Designing a nanobody against a Streptomyces DUF6221 family protein

A cysteine, the only one in the target sequence, sits among charged and hydrophobic side chains on a helical face of this Streptomyces DUF6221 family protein. That face is the site for a 125-residue nanobody (VHH). The complexes described here are all models, and every binding outcome is a prediction drawn from them rather than a measurement.

Target sequence: MDDLVRWLGEQLDEDERIAKAATPGPWHARDDGVVSDDGVHWPVAYTDARLGSADVVHISEHDPTRLFNEITFKCKLHAWALNSLRREAPDQVEMVIRLIAETYRHRPGYREEWRA

Starting nanobody: QVQLVETGGGLVQTGGSLRLSCKASGRVSDIKTMGWFRQAPGKERDFVAKIHLEVDYTTYADSVKGRFTISRDNASNMVYLLMNNLKPEDTAVYYCAASVGFMFSRSDTEAFDYWGQGTQVTVSS

Backbone model:
């Protein structure tokens, strides 16, 4: 559990770092790519002519604004679970930590024994 | 802009207690984490404790676990560090710090966006 808790915290911090470093959201789809619209249209990505319009929409919907909202949710749930472990039976909240960690199973250092 | 002001430093005997206070002002709604660092003469600024403001989750350096308690007052944008059983090695300038990030694993100085001026704590033999 201690290794899982530490590792998950590192993944949440890494997500936050990536989102802070990127061109700020919101992003918008255009015919030739994805732009940031924070009052000035900044190019984020140009698309290959072979790239379908669905891919551009997908990219624009997964901008740093959305990622910050998802990180915030995961962080709040993780903090709630950690506080509960300090005060109550660990089995009741271990599943929550394992479920959050599964969203990072693609990352280096994930251990399959953590699977919920 | 966020401003942080520490108070409560001073001279105390070994085994004594002290409570530091940090008041945050300005654009405080963006702050997600506040904490304390300390710097002894000739040393780097070291992590002491942090508190996650939305859920009152706390993290401590191993050297202060069980002796120090970080807390907050939701109404006043105040964060406190209650320091019990003080030792001479706790002598340092104590800095309040704040971040716009949640920071579950990070406790390094580069993760914190705002800093106070520091308050001296001296623990005598």
């Amino acid at each position: 559990m201690d290794d899982l808790v530490r590792w998950l915290g590192e993944q949440l911090d890494e997500d936050e770092r990536i989102a802070k470093a990127a061109t700020p959201g919101p992003w918008h789809a255009r015919d030739d790519g994805v732009v940031s619209d924070d009052g000035v249209h900044w190019p984020v990505a140009y698309t290959d002519a072979r790239l379908g319009s669905a891919d551009v929409v997908h990219i624009s919907e997964h901008d740093p604004t959305r990622l910050f909202n998802e990180i915030t949710f995961k962080c709040k749930l993780h903090a709630w679970a950690l506080n509960s472990l300090r005060r109550e039976a660990p089995d009741q909240v271990e599943m929550v930590i394992r479920l959050i960690a599964e969203t990072y199973r693609h990352r280096p250092g994930y251990r399959e024994e953590w699977r919920a | 802009q966020v401003q942080l002001v520490e108070t409560g430093g001073g001279l105390v005997q070994t085994g004594g207690s002290l409570r530091l206070s940090c008041k945050a002002s300005g654009r405080v709604s963006d702050i997600k984490t506040m904490g304390w660092f300390r710097q002894a003469p000739g040393k780097e600024r070291d992590f002491v404790a942090k508190i996650h403001l939305e859920v009152d989750y706390t993290t401590y350096a191993d050297s202060v676990k069980g002796r120090f308690t970080i807390s907050r007052d939701n109404a006043s944008n105040m964060v406190y560090l209650l320091m019990n059983n003080l030792k001479p090695e706790d002598t340092a300038v104590y800095y309040c710090a704040a971040s716009v990030g949640f920071m579950f694993s990070r406790s390094d100085t580069e993760a914190f966006d705002y800093w106070g001026q520091g308050t001296q704590v001296t623990v005598s033999s």

Numbering is sequential along each chain, not by an antibody scheme. At the start, the binder's CDR2 meets target K76, A79, L82 and R86. Its CDR3 lies against the target helix containing C75 and runs along a second one, hydrogen bonding through its backbone to target D13 and E16. Each round mutates the incumbent, the best design so far, and is judged against it. All mutations are in the binder.

1. V55I, in CDR2, scores about level with the incumbent. Valine touches target A79, and the slightly longer isoleucine keeps that contact while also reaching K76. The extra methyl group seems to fit without adding any predicted benefit, so V55 stays.

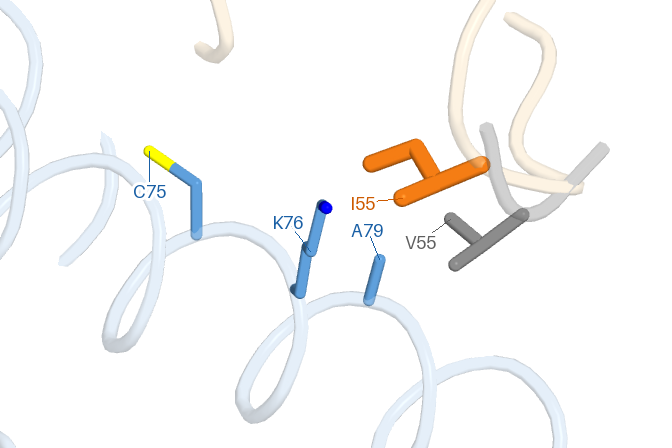
V55I beside target C75, K76 and A79, with the old side chain in gray, the new one in orange and target residues in blue. Each close-up shows one of several predicted models, with close polar atoms joined by dashes; a bond that most other predictions lack is treated as absent in the text.

2. Y57V in CDR2 and F102M in CDR3 together give a predicted loss. Y57 rests against target L82 and R86, while F102 covers T72 and C75 and bonds to E16 through its backbone. The variant cannot be placed reliably, so its contacts are unknown. Removing both aromatic rings may cost packing, but the blame cannot be divided. Both mutations are dropped.

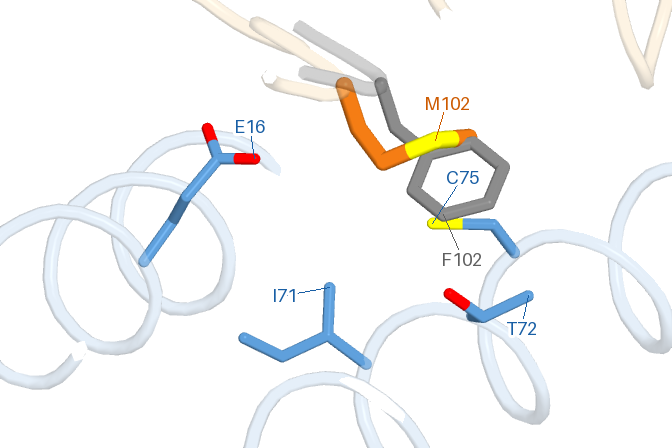
F102M with target E16, I71, T72 and C75.

3. Y57R leaves the modelled interface about as good as before. Arginine gives up the tyrosine's contacts with target L82 and R86 and finds no stable partner. Binder F104 also loses target A79, and binder S105 its hydrogen bond to the E10 backbone. The contacts do not explain why this costs so little, though the tyrosine looks dispensable in this design. Y57 stays.

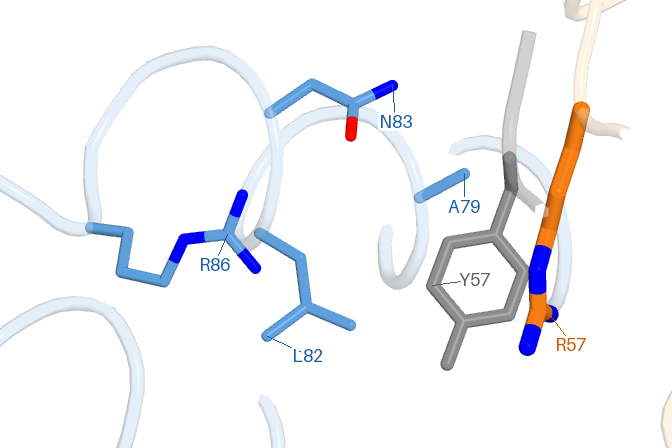
Y57R near target A79, L82, N83 and R86.

4. With S105L, in CDR3, the modelled interface improves. Serine touches target E10 and hydrogen bonds to the backbone of R6 and E10. Leucine trades those bonds for nonpolar contact with R6, G9 and E10, keeping its own backbone bond to D13. A glycine such as G9 leaves an open spot on a helix, which a nonpolar side chain can plausibly cover. Elsewhere, binder F104 gains target L82 and binder Y57 loses R86. L105 is carried forward.

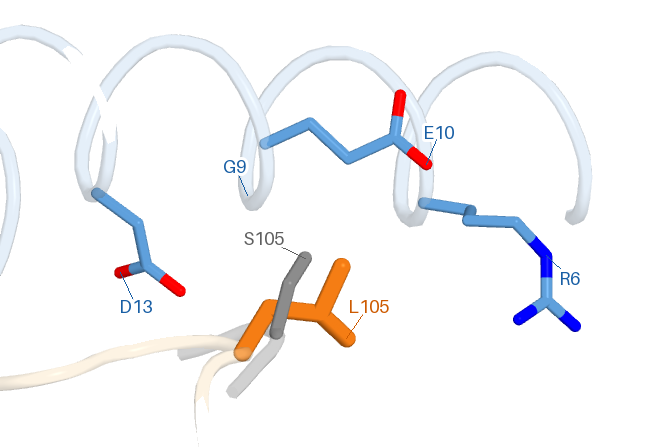
S105L alongside target R6, G9, E10 and D13.

5. F102K brings a large predicted loss. In the incumbent, the phenylalanine lies against target T72, C75 and K76, and the lysine variant has no trustworthy placement. A likely reason is that this patch suits a nonpolar group: a charge would be costly to bury there, especially near K76. F102 is kept.

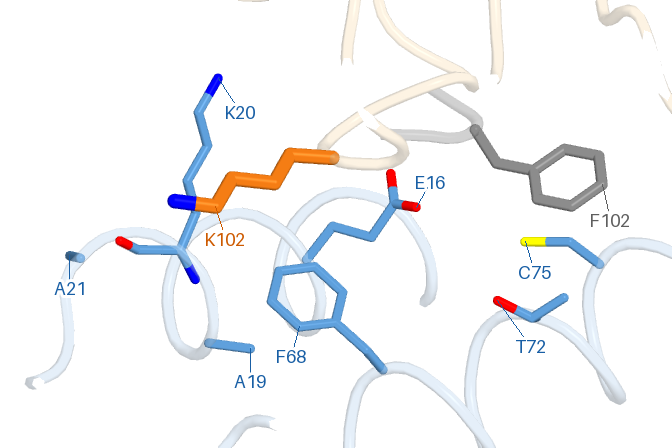
F102K, overlaid on the earlier design's pose, with target E16, A19, K20, A21, F68, T72 and C75.

6. S99N, in CDR3, scores below the incumbent. The serine makes no consistent contact with the target, and the asparagine variant's position is too uncertain to read. Contacts offer no explanation here, although a small residue may help CDR3 hold its shape. S99 remains.

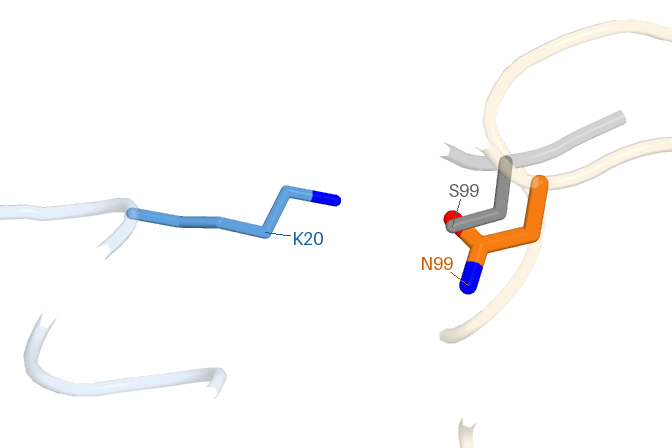
S99N and target K20.

7. L105G is computed to be unfavorable. Glycine removes the side chain that covers target R6, G9 and E10, and the complex no longer settles into a dependable arrangement. The backbone could in principle still bond to D13, so lost packing and a floppier loop are the likelier causes. The incumbent keeps L105.

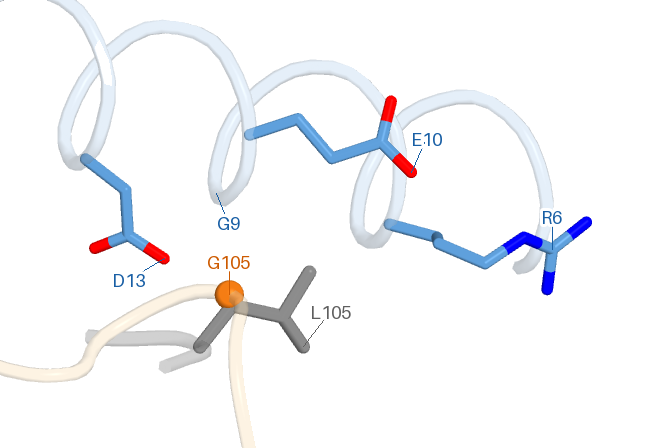
L105G next to target R6, G9, E10 and D13.

8. The modelled interface deteriorates with S99H. Unlike serine, histidine reaches the target and hydrogen bonds to E16, while binder F104 exchanges its contact with target L82 for one with L12. A new hydrogen bond is evidently no guarantee of a better design. Since both larger replacements lose, bulk at 99 may disturb the loop, and serine stays.

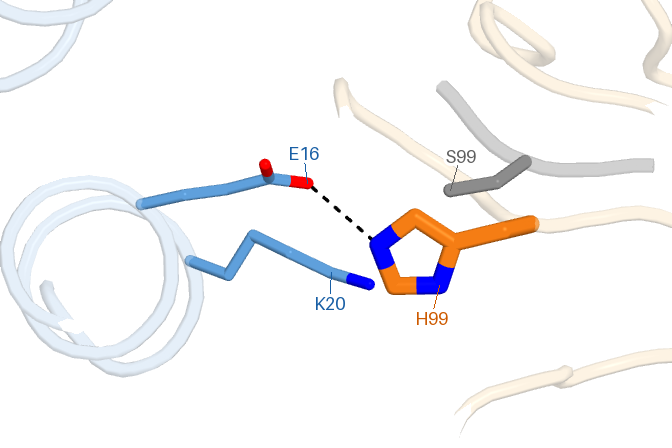
S99H near target E16 and K20.

9. D56Y in CDR2 and G101M in CDR3 jointly yield a predicted gain. D56 only grazes target N83, whereas Y56 bonds to it through the backbone. G101 hardly reaches target E16, but methionine lies along both E16 and K20, whose side chains offer nonpolar carbon below their charged tips. Binder F104 also picks up target L12. Either mutation could be responsible, and both join the incumbent.

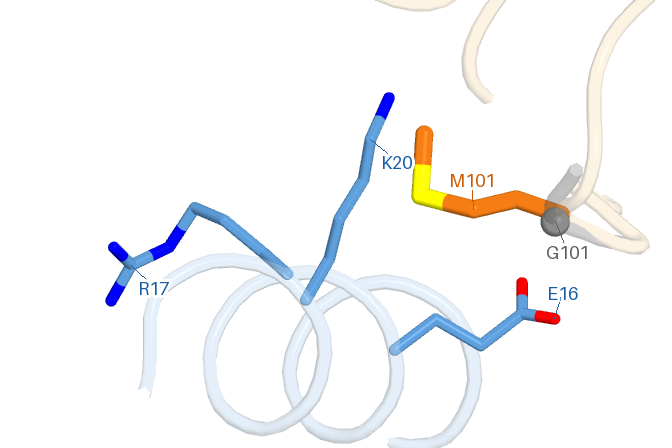
G101M with target E16, R17 and K20.

10. F102I scores above the incumbent. The phenylalanine at this stage contacts target C75 and K76, while isoleucine fits against E16, T72 and C75 and preserves the backbone bond to E16. A compact, branched hydrophobe seems to suit the space between the helices better than a flat ring. Binder V55 shifts from target A79 to C75, and binder F104 and R106 lose their packing with L12 and D13, respectively. I102 is adopted.

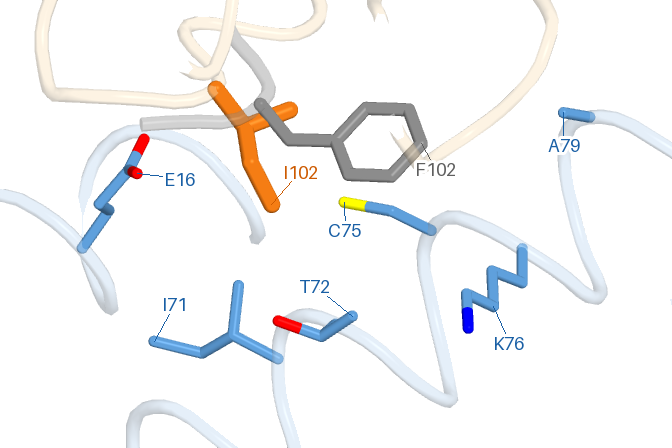
F102I among target E16, I71, T72, C75, K76 and A79.

11. F104L, in CDR3, produces a predicted loss. Phenylalanine spans target C75, H78, A79 and L82. Leucine holds C75, H78 and the backbone bond to D13 and adds L12, but misses A79 and L82. New contacts from binder L105 to target R6 and binder R106 to D13, plus a salt bridge from binder D113 to target K20, do not compensate. This patch probably needs the ring's reach, and F104 stays.

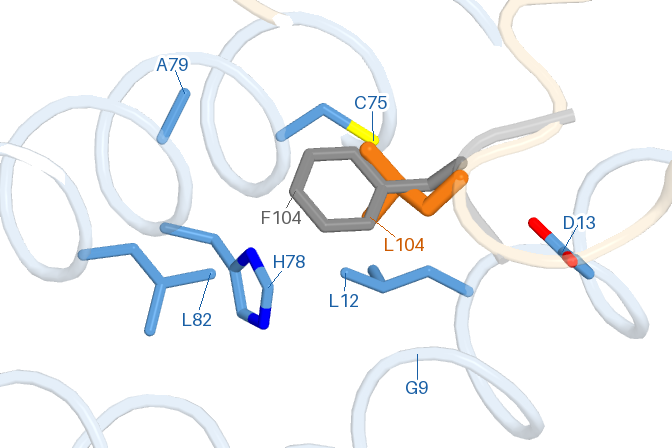
F104L with target G9, L12, D13, C75, H78, A79 and L82.

12. M103K, also in CDR3, is computed to be unfavorable. Both residues make the same backbone hydrogen bond to target E16, so the contacts do not account for the difference. Lysine might look like a natural partner for nearby D13 and E16, yet it forms no salt bridge with either. M103 is retained.

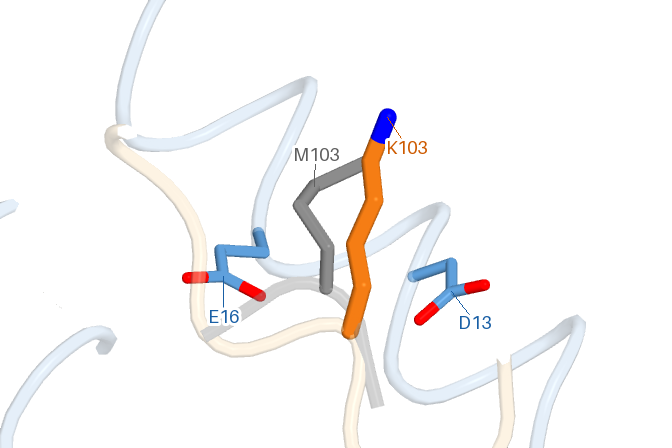
M103K beside target D13 and E16.

13. With M101L and I102M, the modelled interface deteriorates sharply. L101 touches target E16 and K20 just as methionine does. M102 keeps C75 and the backbone bond but loses the packing against E16 and T72. Binder V55 and F104 both leave target C75, gaining A79 and G9 respectively, binder Y57 loses A79, and binder D113 pairs with K20. Looser packing around the cysteine points toward position 102, though the pair cannot be separated. Neither mutation is kept.

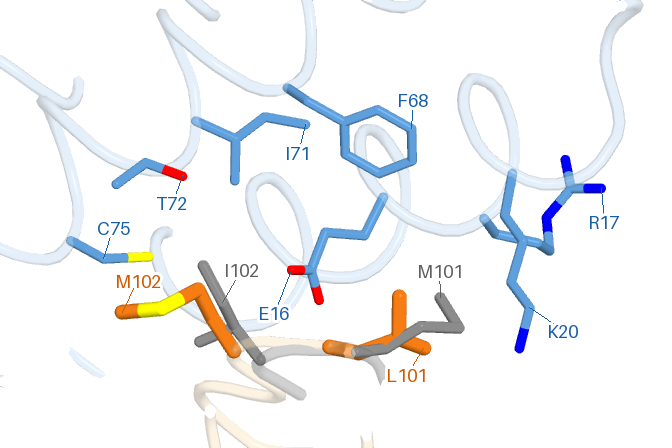
M101L and I102M with target E16, R17, K20, F68, I71, T72 and C75.

14. F104P scores far below the incumbent. No credible placement emerges to compare with phenylalanine's hold on target C75, H78, A79 and L82. Proline lacks both the aromatic ring and a backbone NH, and it constrains the loop, so it probably damages the packing and the bond to D13 at once. F104 stays.

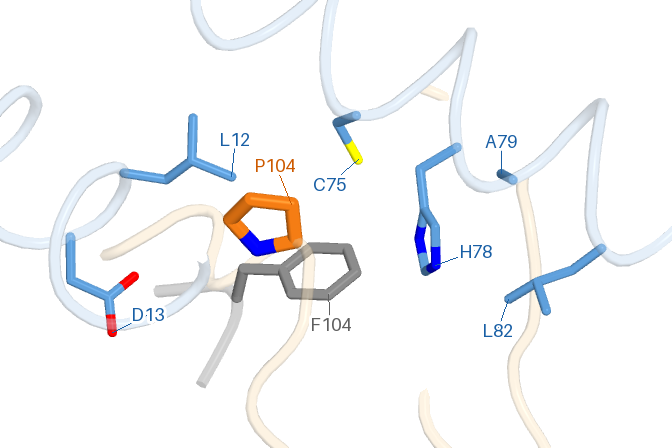
F104P near target L12, D13, C75, H78, A79 and L82.

15. For F104V the result is a predicted loss. Valine keeps the backbone bond to target D13 but touches only G9 and L12, abandoning C75, H78, A79 and L82. Binder Y57 loses L82 too. Binder V100 and D113 gain target K20 and binder L105 gains R6, without making up the difference. Hydrophobicity alone appears insufficient at 104, and phenylalanine remains.

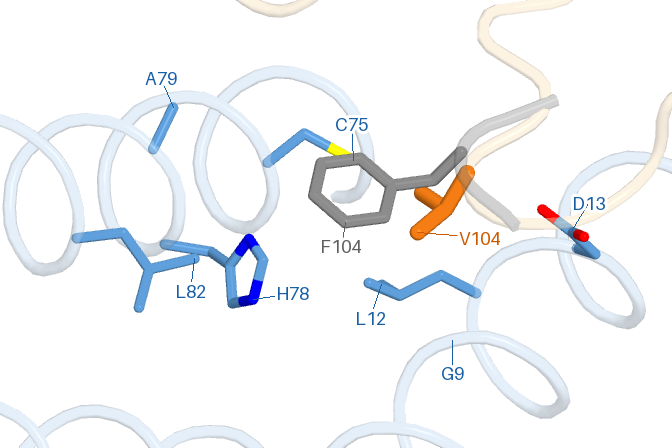
F104V with target G9, L12, D13, C75, H78, A79 and L82.

16. Y57Q with I102L scores below the incumbent. Tyrosine sits against target A79 and L82, whereas glutamine only brushes H78 and A79. L102 retains the backbone bond to E16 but none of isoleucine's packing with E16, T72 and C75. Binder M101 loses target K20, and binder F104 trades A79 and L82 for G9 and L12. Side-chain shape at 102 may matter, but the change at 57 confounds that reading. Both are discarded.

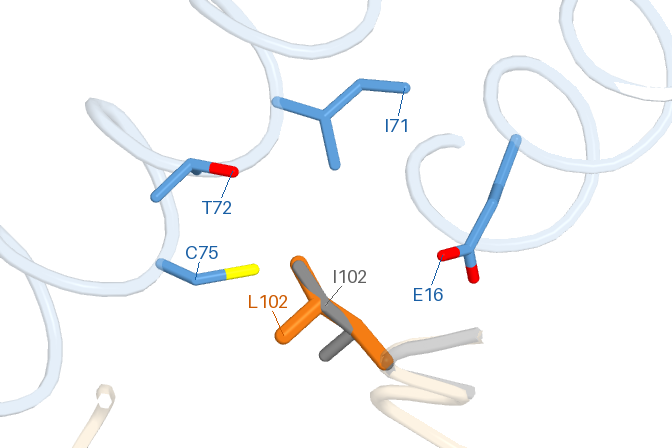
I102L beside target E16, I71, T72 and C75.

17. Y56K, M103Y and L105A together are computed to be favorable. K56 makes the same backbone bond to target N83 as tyrosine. Y103 keeps the backbone bond to E16 and adds packing against D13 and E16. A105 preserves leucine's contacts with G9 and E10 and its bond to D13, suggesting that a methyl group is enough there. Binder M101 also reaches target F68, and binder R106 again rests against D13. The new packing at 103 is a plausible contributor, but no mutation is isolated. All three are carried forward.

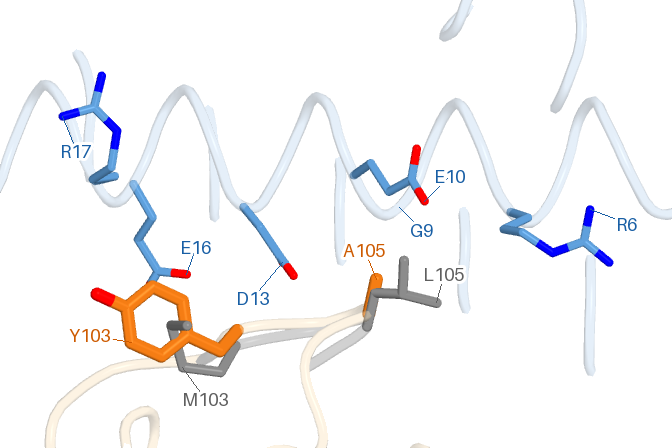
M103Y and L105A with target R6, G9, E10, D13, E16 and R17.

The round 17 design is the best overall. It differs from the start by D56K, G101M, F102I, M103Y and S105A, scores far above it in predicted binding, and has a confidently modelled interface.

Final nanobody: QVQLVETGGGLVQTGGSLRLSCKASGRVSDIKTMGWFRQAPGKERDFVAKIHLEVKYTTYADSVKGRFTISRDNASNMVYLLMNNLKPEDTAVYYCAASVMIYFARSDTEAFDYWGQGTQVTVSS

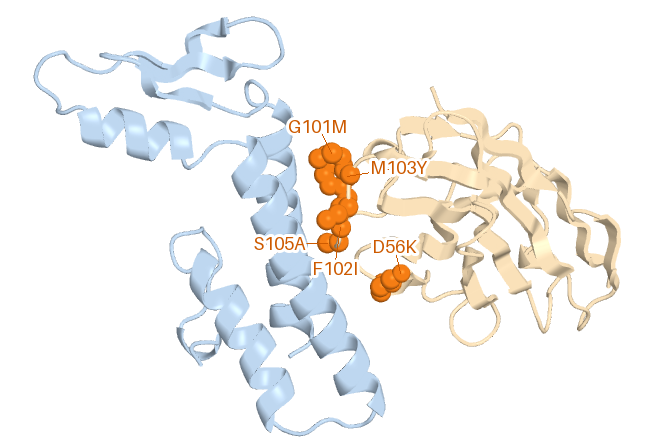
The whole final complex, with the target in pale blue, the binder in pale orange and side chains that differ from the start as orange spheres.

So what does this target want? The predictions favor a CDR3 whose backbone, from 102 to 106, hydrogen bonds to target D13 and E16 while its side chains cover the surface around C75. The clearest preferences are isoleucine at binder 102, against target E16, T72 and C75, and phenylalanine at 104, spanning C75, H78, A79 and L82. Position 105 favors a nonpolar side chain over target G9 and E10, with leucine supported on its own and alanine in combination. Methionine at 101, along target E16, K20 and F68, and tyrosine at 103, against D13 and E16, also belong to the best design, though each arrives with other mutations.

In CDR2, binder E54 forms a salt bridge with target K76, the backbone at 56 and 58 bonds to N83 and R86, and V55 and Y57 supply packing, with some apparent tolerance for substitution. The predictions argue against lysine at 102 or 103, smaller side chains or proline at 104, glycine at 105, and enlarging S99. Despite the many charges at this site, well-fitted packing fares better in these models than added charges or side-chain hydrogen bonds.